# Fitting a minibinder to the strands of a SWIM-type domain

A leucine stands out from a strand of the target, a SWIM-type domain-containing protein, offering a nonpolar surface among polar and charged neighbours. A 74-residue minibinder starts with its third and fourth helices lying against this site.

Target sequence: MADKTPKIQATLFELTKGKDVLGHATGDKRKVSIVDMTPVINNKTLSVKALAQSTKLYSLTMTIFDVQYSDMQSAEFPLTVSLGDGEYKFAKQIDMRKARAQVRCTCDDFYYTWGYWNKENKTLSGPPMKPYVRKTTNYPERNKEHAPGMCKHLMTLTGRLVQMKILK

Starting binder: MIAQLRRLLEQADPKSPNYKLARKLLRAMARGEGVPFPDPGIEEGDDDLIRLYRSMDDDQRAAFARYIQRLLAQ

The two are predicted to dock like this:
């Protein structure tokens, strides 16, 4: 059966642009705290909804595709994914170099820099975003490569998932 | 859930570093739900928080409530 997922044009690793996600999660620099994280399991996907606190509170969504689950924990399925209310499933560790993803953050950097280009690459979670129209040209254009990517909040979430051994 | 969080807020130390943030978040949650909250003030960022809350689905709103609860437990 053909994959019904939109033709997602990037892996989660490509959205990181190869940058150090663990460095973001350790808080060595600009502190971002993932203050809540809720996995949601759907057919072959893991959707992680999270709250990130920095200067403000932000809402994050990350959907990871082609995830394998089991009702029983084993060496092959070592990861526990909570469904809430005490229910669980078990998953294989996800290789972010292979896993396709869709992402979203409510922060301004995501809106001005990444949102539209994630939409164009089918890596945007949730409703489409319109392109940001610059009000001035006094500063360099953000994201001259027109590439999909992630704000620091999404990078921190990714690093936390690596720390938790959900991602590799 | 709001009523439970209001009781926790009433029991919390108002001088706690988390108190002001927890109160602000709970006020935004109550206003986003259309539930009265006994706080006459409006603070900077309240409208943004209410807008954020209203944009959330049920899972995200539950996460918002859990965050308030954890802040009040600290």
């Amino acid at each position: 059966m053909a994959d019904k997922t939109p033709k997602i044009q990037a892996t989660l690793f490509e959205l990181t642009k190869g940058k150090d996600v663990l460095g973001h999660a350790t808080g060595d620099k600009r502190k971002v705290s993932i203050v809540d994280m809720t996995p949601v399991i759907n057919n072959k996907t893991l959707s992680v909804k999270a709250l990130a606190q920095s200067t403000k509170l932000y809402s994050l969504t990350m959907t990871i595709f082609d995830v394998q689950y089991s009702d029983m924990q084993s060496a092959e399925f070592p990861l526990t994914v909570s469904l809430g209310d005490g229910e669980y499933k078990f998953a294989k560790q996800i290789d972010m170099r292979k896993a396709r993803a869709q992402v979203r953050c409510t922060c301004d950097d995501f809106y001005y820099t990444w949102g539209y280009w994630n939409k164009e690459n089918k890596t945007l979670s949730g409703p489409p975003m319109k392109p940001y129209v610059r009000k001035t040209t006094n500063y360099p254009e953000r994201n001259k490569e027109h590439a999909p990517g992630m704000c620091k909040h999404l990078m921190t979430l990714t690093g936390r998932l690596v720390q938790m051994k959900i991602l590799k | 859930m709001i009523a439970q969080l209001r009781r926790l807020l009433e029991q919390a130390d108002p001088k706690s570093p988390n108190y002001k943030l927890a109160r602000k978040l709970l006020r935004a949650m109550a206003r986003g739900e259309g539930v009265p909250f006994p706080d006459p003030g409006i603070e900077e960022g309240d409208d943004d928080l209410i807008r954020l809350y209203r944009s959330m689905d049920d899972d995200q709103r539950a996460a918002f409530a859990r965050y308030i609860q954890r802040l009040l437990a600290q």

All structures and binding outcomes here are computed predictions, and none has been measured.

The leucine is target Leu57, which meets binder Leu52, Phe64 and Tyr67. Around it, binder Asp48 pairs with target Lys56, binder Asp57 and Asp59 with target Lys49, and binder Arg66 and Arg70 with target Asp36. Each round alters the running best, initially the starting design, and is compared with it.

## The nonpolar patch and its charged rim

Round 1 makes L52M, which probably leaves the binder holding the target far less tightly, according to the prediction. On helix 3, binder Leu52 rests against target Leu57 and Thr106, whereas the methionine variant has no reliable bound position. Both side chains are hydrophobic, so the difference may lie in shape: leucine is compact and branched, methionine longer and more flexible. Leu52 stays.

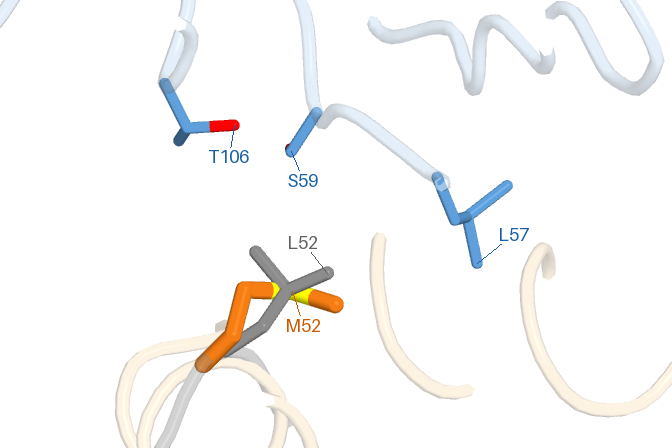
L52M laid onto the earlier pose, with the old side chain gray, the new one orange, and target Leu57, Ser59 and Thr106 blue. The close-ups each come from a single predicted structure, whose polar contacts are dashed; some don't hold up in repeat predictions, and the text doesn't count them.

If R70M is made, as in round 2, the binder is predicted to bind much worse. Binder Arg70, on helix 4, forms a salt bridge with target Asp36 and a hydrogen bond to the backbone of target Val35. Methionine keeps much of the length but has neither the charge nor the hydrogen-bond donors, which plausibly explains why no convincing complex emerges. The substitution is dropped.

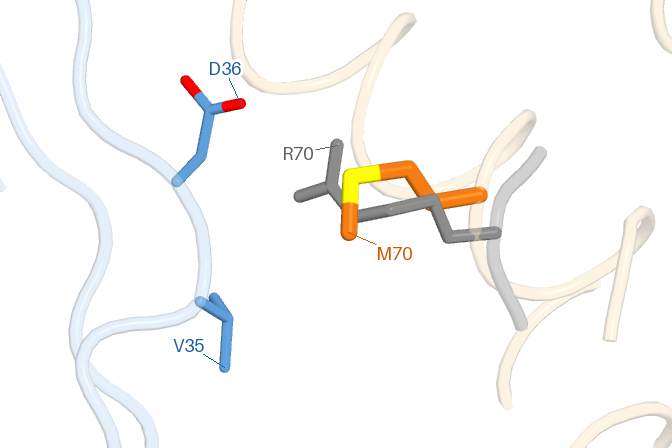
R70M beside target Val35 and Asp36.

With D59S+Y67R in round 3, predicted binding suffers badly. Before the change, binder Asp59 pairs with target Lys49, while binder Tyr67 lies against target Val35 and Leu57 and hydrogen-bonds to Gln53. Helix 4 thus gives up a negative charge and an aromatic ring together. The variant's placement is uncertain, either loss could be responsible, and neither substitution is kept.

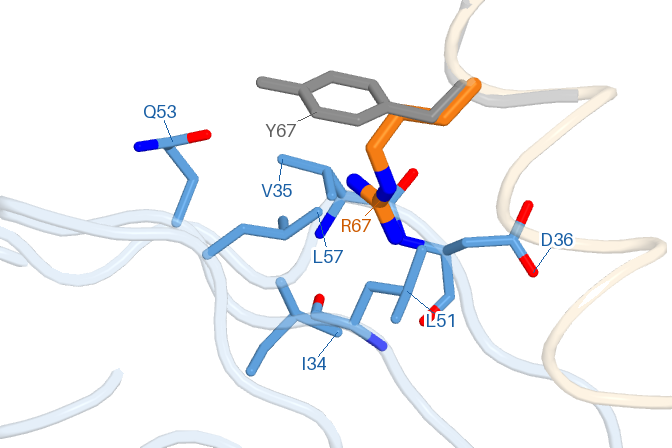
Y67R laid onto the earlier pose, among target Ile34, Val35, Asp36, Leu51, Gln53 and Leu57.

## The loop beside target Lys49

Where M56F+D57E is made, in round 4, computed affinity falls steeply. In the binder loop between helices 3 and 4, Met56 only grazes target Leu51 and Ser59, and Asp57 forms a salt bridge with target Lys49. The variant finds no dependable fit. A rigid ring may crowd the loop, or the longer glutamate may misplace its charge, but the pair cannot separate these ideas. The running best stands.

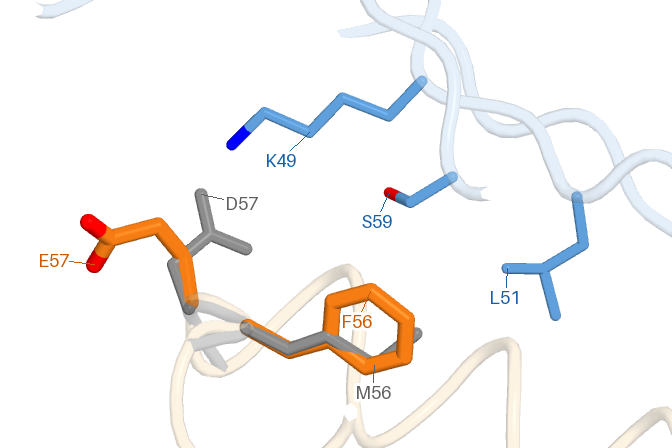
M56F+D57E overlaid on the earlier pose, near target Lys49, Leu51 and Ser59.

Round 5 brings D57N+F64V, which is expected to leave the binder gripping far less tightly. Asparagine neutralizes the charge that binder Asp57 offers target Lys49, and valine is much smaller than binder Phe64, which reaches from helix 4 to target Leu57. Either change could weaken the interface, though the modelled complex is too uncertain to show new contacts. Both are discarded.

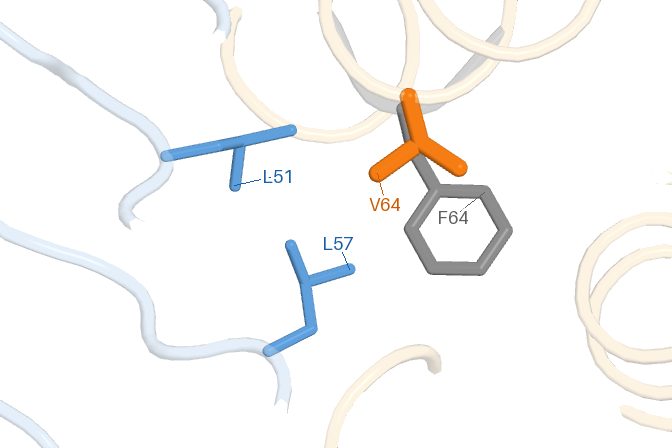
F64V overlaid on the earlier pose, with target Leu51 and Leu57.

## Helix 2 and the polar contacts of helix 4

If round 6's M29I is made, the binder is expected to bind much worse. Binder Met29, on helix 2, has no lasting contact with the target, so the contacts do not explain why the isoleucine variant cannot be placed reliably. An effect on the binder's own fold is possible. Met29 is retained.

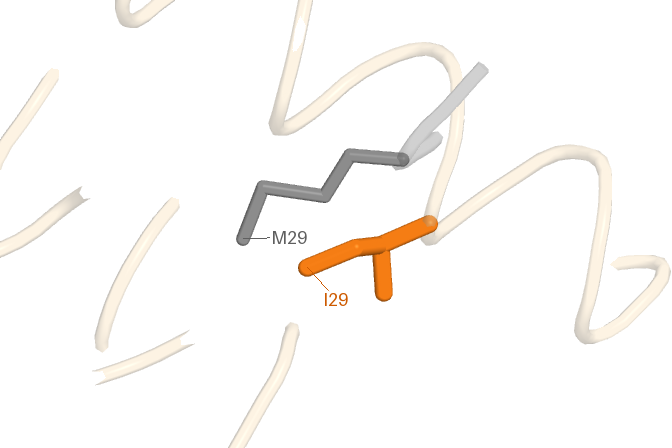
M29I, with no target residue close enough to be drawn.

As for Q60N+R66W in round 7, modelled binding suffers greatly. On helix 4, binder Gln60 hydrogen-bonds to target Ser59, and binder Arg66 pairs with target Asp36 while hydrogen-bonding to Thr38. Asparagine has less reach, and tryptophan puts an uncharged ring opposite an acid. Either might account for the lack of a settled complex, and the pair is set aside.

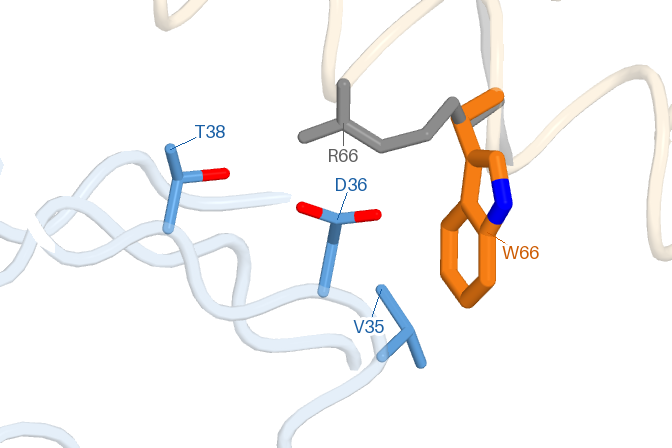
R66W laid onto the earlier pose, facing target Val35, Asp36 and Thr38.

Where L21F is made, in round 8, predicted affinity drops sharply. Binder Leu21, on helix 2, merely brushes target Gln53, and the phenylalanine variant has no trustworthy bound arrangement. So faint a contact explains little, although the larger ring might disturb packing within the binder. The starting design remains the running best.

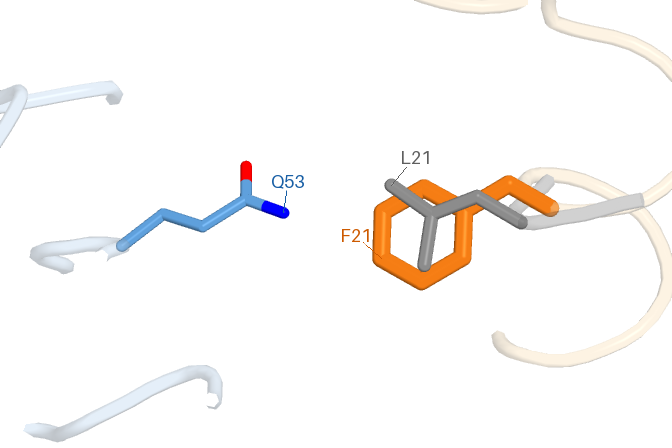
L21F near target Gln53.

## The helical face against the strands

Round 9 makes Q60L, and the prediction is that it leaves the binder holding the target far more tightly. Binder position 60 trades its hydrogen bond with target Ser59 for packing against both Ser59 and Lys49. Elsewhere, binder Asp59 gains packing against that lysine, while binder Tyr67 loses its hydrogen bond to target Gln53.

Lysine carries its charge at the end of a hydrocarbon chain, which can serve as a nonpolar surface. Covering it with leucine may be worth more than a hydrogen bond that water could also supply. Q60L is carried forward into the running best.

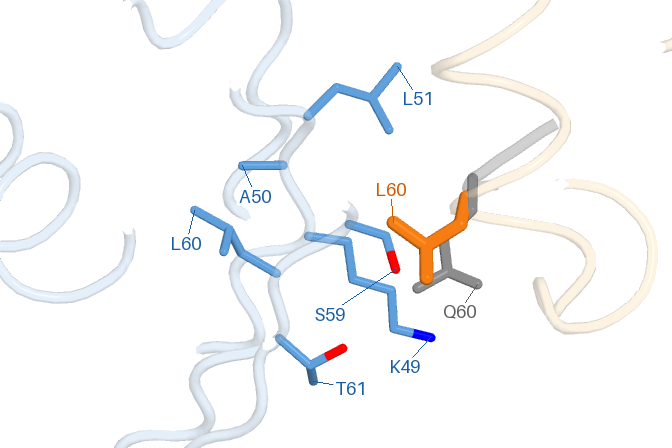
Q60L among target Lys49, Ala50, Leu51, Ser59, Leu60 and Thr61.

If L52N is added in round 10, the binder is predicted to bind worse. Binder Leu52's packing against target Leu57 and Thr106 gives way to hydrogen bonds with Thr106 and the Leu57 backbone, which apparently do not repay the loss. Still, the setback is milder than methionine's was in the starting design. Asparagine branches at the same carbon as leucine, so shape may matter here alongside hydrophobicity. Leu52 is kept.

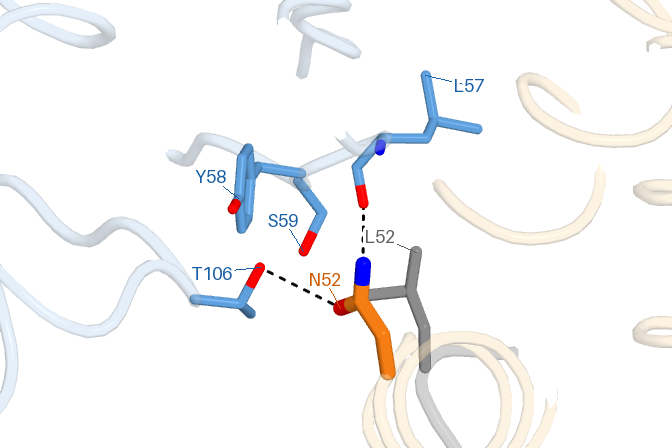
L52N with target Leu57, Tyr58, Ser59 and Thr106.

In the case of Y67K, round 11, computed binding suffers heavily. In the running best, binder Tyr67 leans on target Val35; with lysine there, no clear binding mode appears. A flexible, charged chain is presumably a poor replacement for a flat ring against valine's methyl groups. The substitution is not kept.

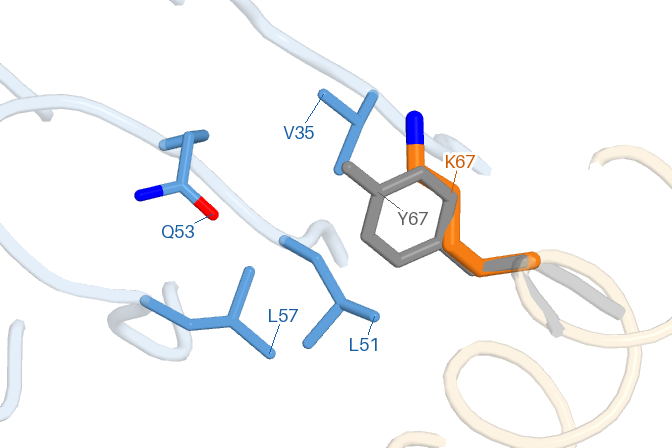
Y67K overlaid on the earlier pose, with target Val35, Leu51, Gln53 and Leu57.

Where round 12 makes Y67W, expected affinity falls a long way. Tryptophan preserves the aromatic character that binder Tyr67 presents to target Val35, yet the variant cannot be positioned with confidence. Together with the lysine result, this suggests that the site suits tyrosine's particular size and shape. Tyr67 stays.

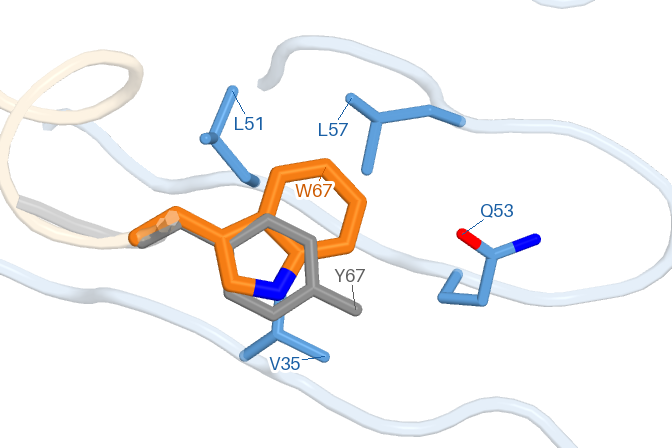
Y67W overlaid on the earlier pose, with target Val35, Leu51, Gln53 and Leu57.

Round 13 combines L49Y+L60I, which is predicted to leave the binder attached far less tightly. Binder Leu49, on helix 3, touches target Leu57, and binder Leu60 covers target Lys49 and Ser59. The variant yields no reliable contacts for comparison. Tyrosine may be too bulky, or isoleucine, which branches closer to the backbone, may fit helix 4 less well. Neither is adopted.

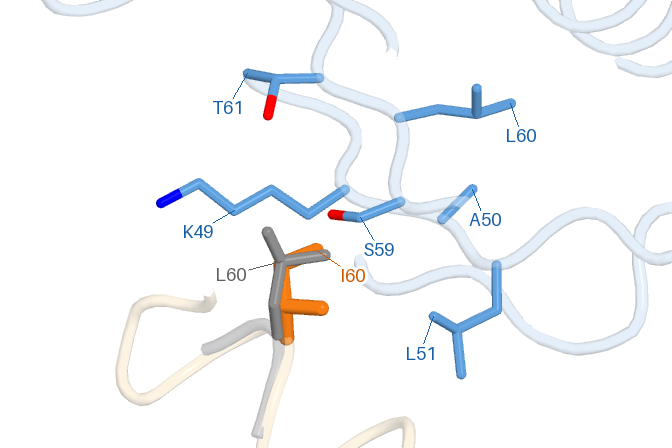
Binder substitution L60I among target Lys49, Ala50, Leu51, Ser59, Leu60 and Thr61.

If L60V+Y67R is made, in round 14, the binder is modelled to bind much worse. Valine shortens the binder side chain that meets target Lys49 and Ser59, arginine replaces the ring against target Val35, and the complex becomes ill-defined. The other results at binder position 67 suggest that losing tyrosine could be enough, so valine's own effect is unknown. The running best is unchanged.

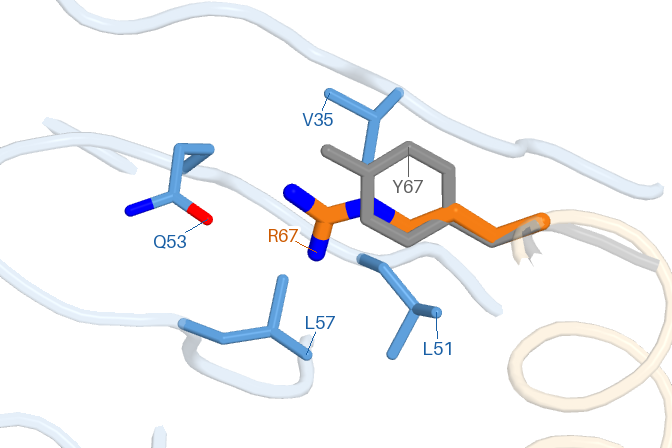
Y67R laid onto the earlier pose, beside target Val35, Leu51, Gln53 and Leu57.

## The target's lysines and Leu57

With D59Q in round 15, predicted binding is essentially unaffected. On helix 4, binder Gln59 still lies against target Lys49 but lacks the salt bridge that aspartate makes, while binder Tyr67 regains its hydrogen bond to target Gln53. The changes may cancel, or the bridge may matter little with binder Asp57 nearby. The running best keeps Asp59.

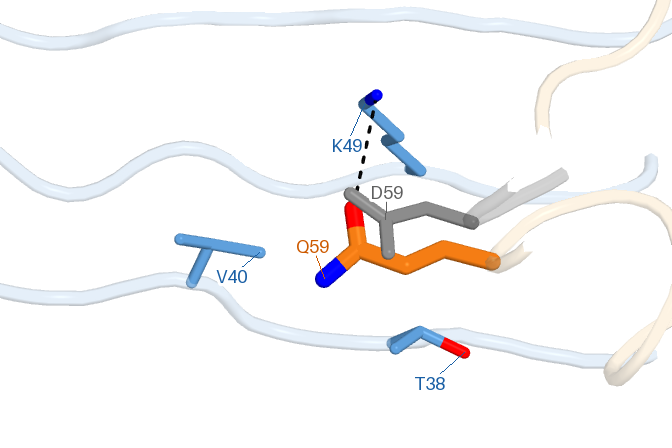
D59Q with target Thr38, Val40 and Lys49.

Where D48Q+F64M is made, in round 16, predicted affinity climbs. On helix 3, binder position 48 exchanges a salt bridge with target Lys56 for a hydrogen bond to the backbone of target Leu57. Binder Met64 packs against that leucine as phenylalanine does, and binder Tyr67 recovers its hydrogen bond to target Gln53. A strand backbone may be a steadier partner than a mobile lysine, and methionine may adapt better to the surface, but neither substitution can be credited alone. Both are carried forward.

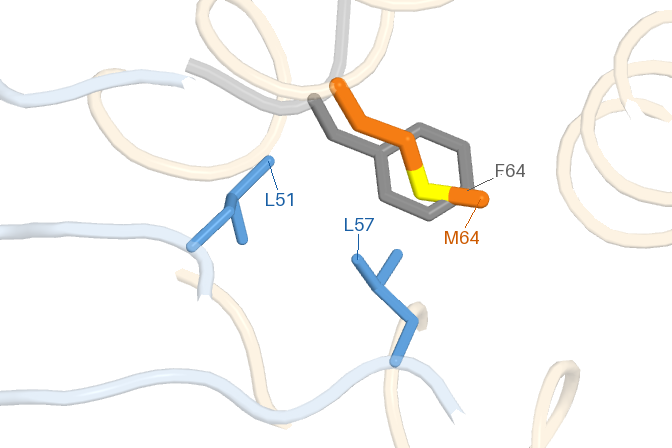
F64M beside target Leu51 and Leu57.

## What this target wants from a binder

The best design overall carries D48Q+Q60L+F64M. It is predicted to bind far better than the starting design, with a confidently modelled interface.

Final binder: MIAQLRRLLEQADPKSPNYKLARKLLRAMARGEGVPFPDPGIEEGDDQLIRLYRSMDDDLRAAMARYIQRLLAQ

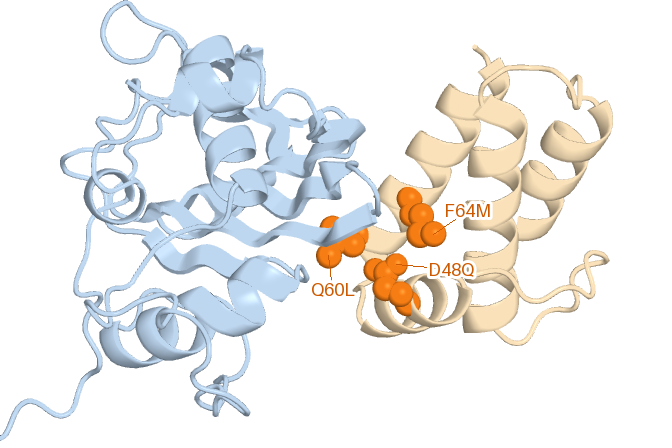
The whole final complex, with the target pale blue, the binder pale orange, and side chains that differ from the start as orange spheres.

The predictions favor closely fitted nonpolar side chains over the target's strands. Binder position 60 does best with leucine against target Lys49 and Ser59, the only gain traced to a single substitution. Target Leu57 is covered by binder Leu52, Met64 and Tyr67, with the tyrosine also reaching target Val35 and Gln53. Binder Met64 is favored in company with Gln48, which bonds to the target backbone, and the small binder Ala63 sits against target Asp36 and Leu51.

At the rim, the favored design keeps binder Arg66 and Arg70 facing target Asp36, and binder Asp57 and Asp59 facing target Lys49. Of these charges, Arg70 has the clearest individual support, while position 59 also accepts glutamine.

The predictions argue against methionine or asparagine at binder position 52, lysine or tryptophan at 67, and methionine at 70. They also disfavor L21F and M29I on helix 2, despite its scant contact with the target. For this site, they favor matching a side chain's shape as well as its chemical class.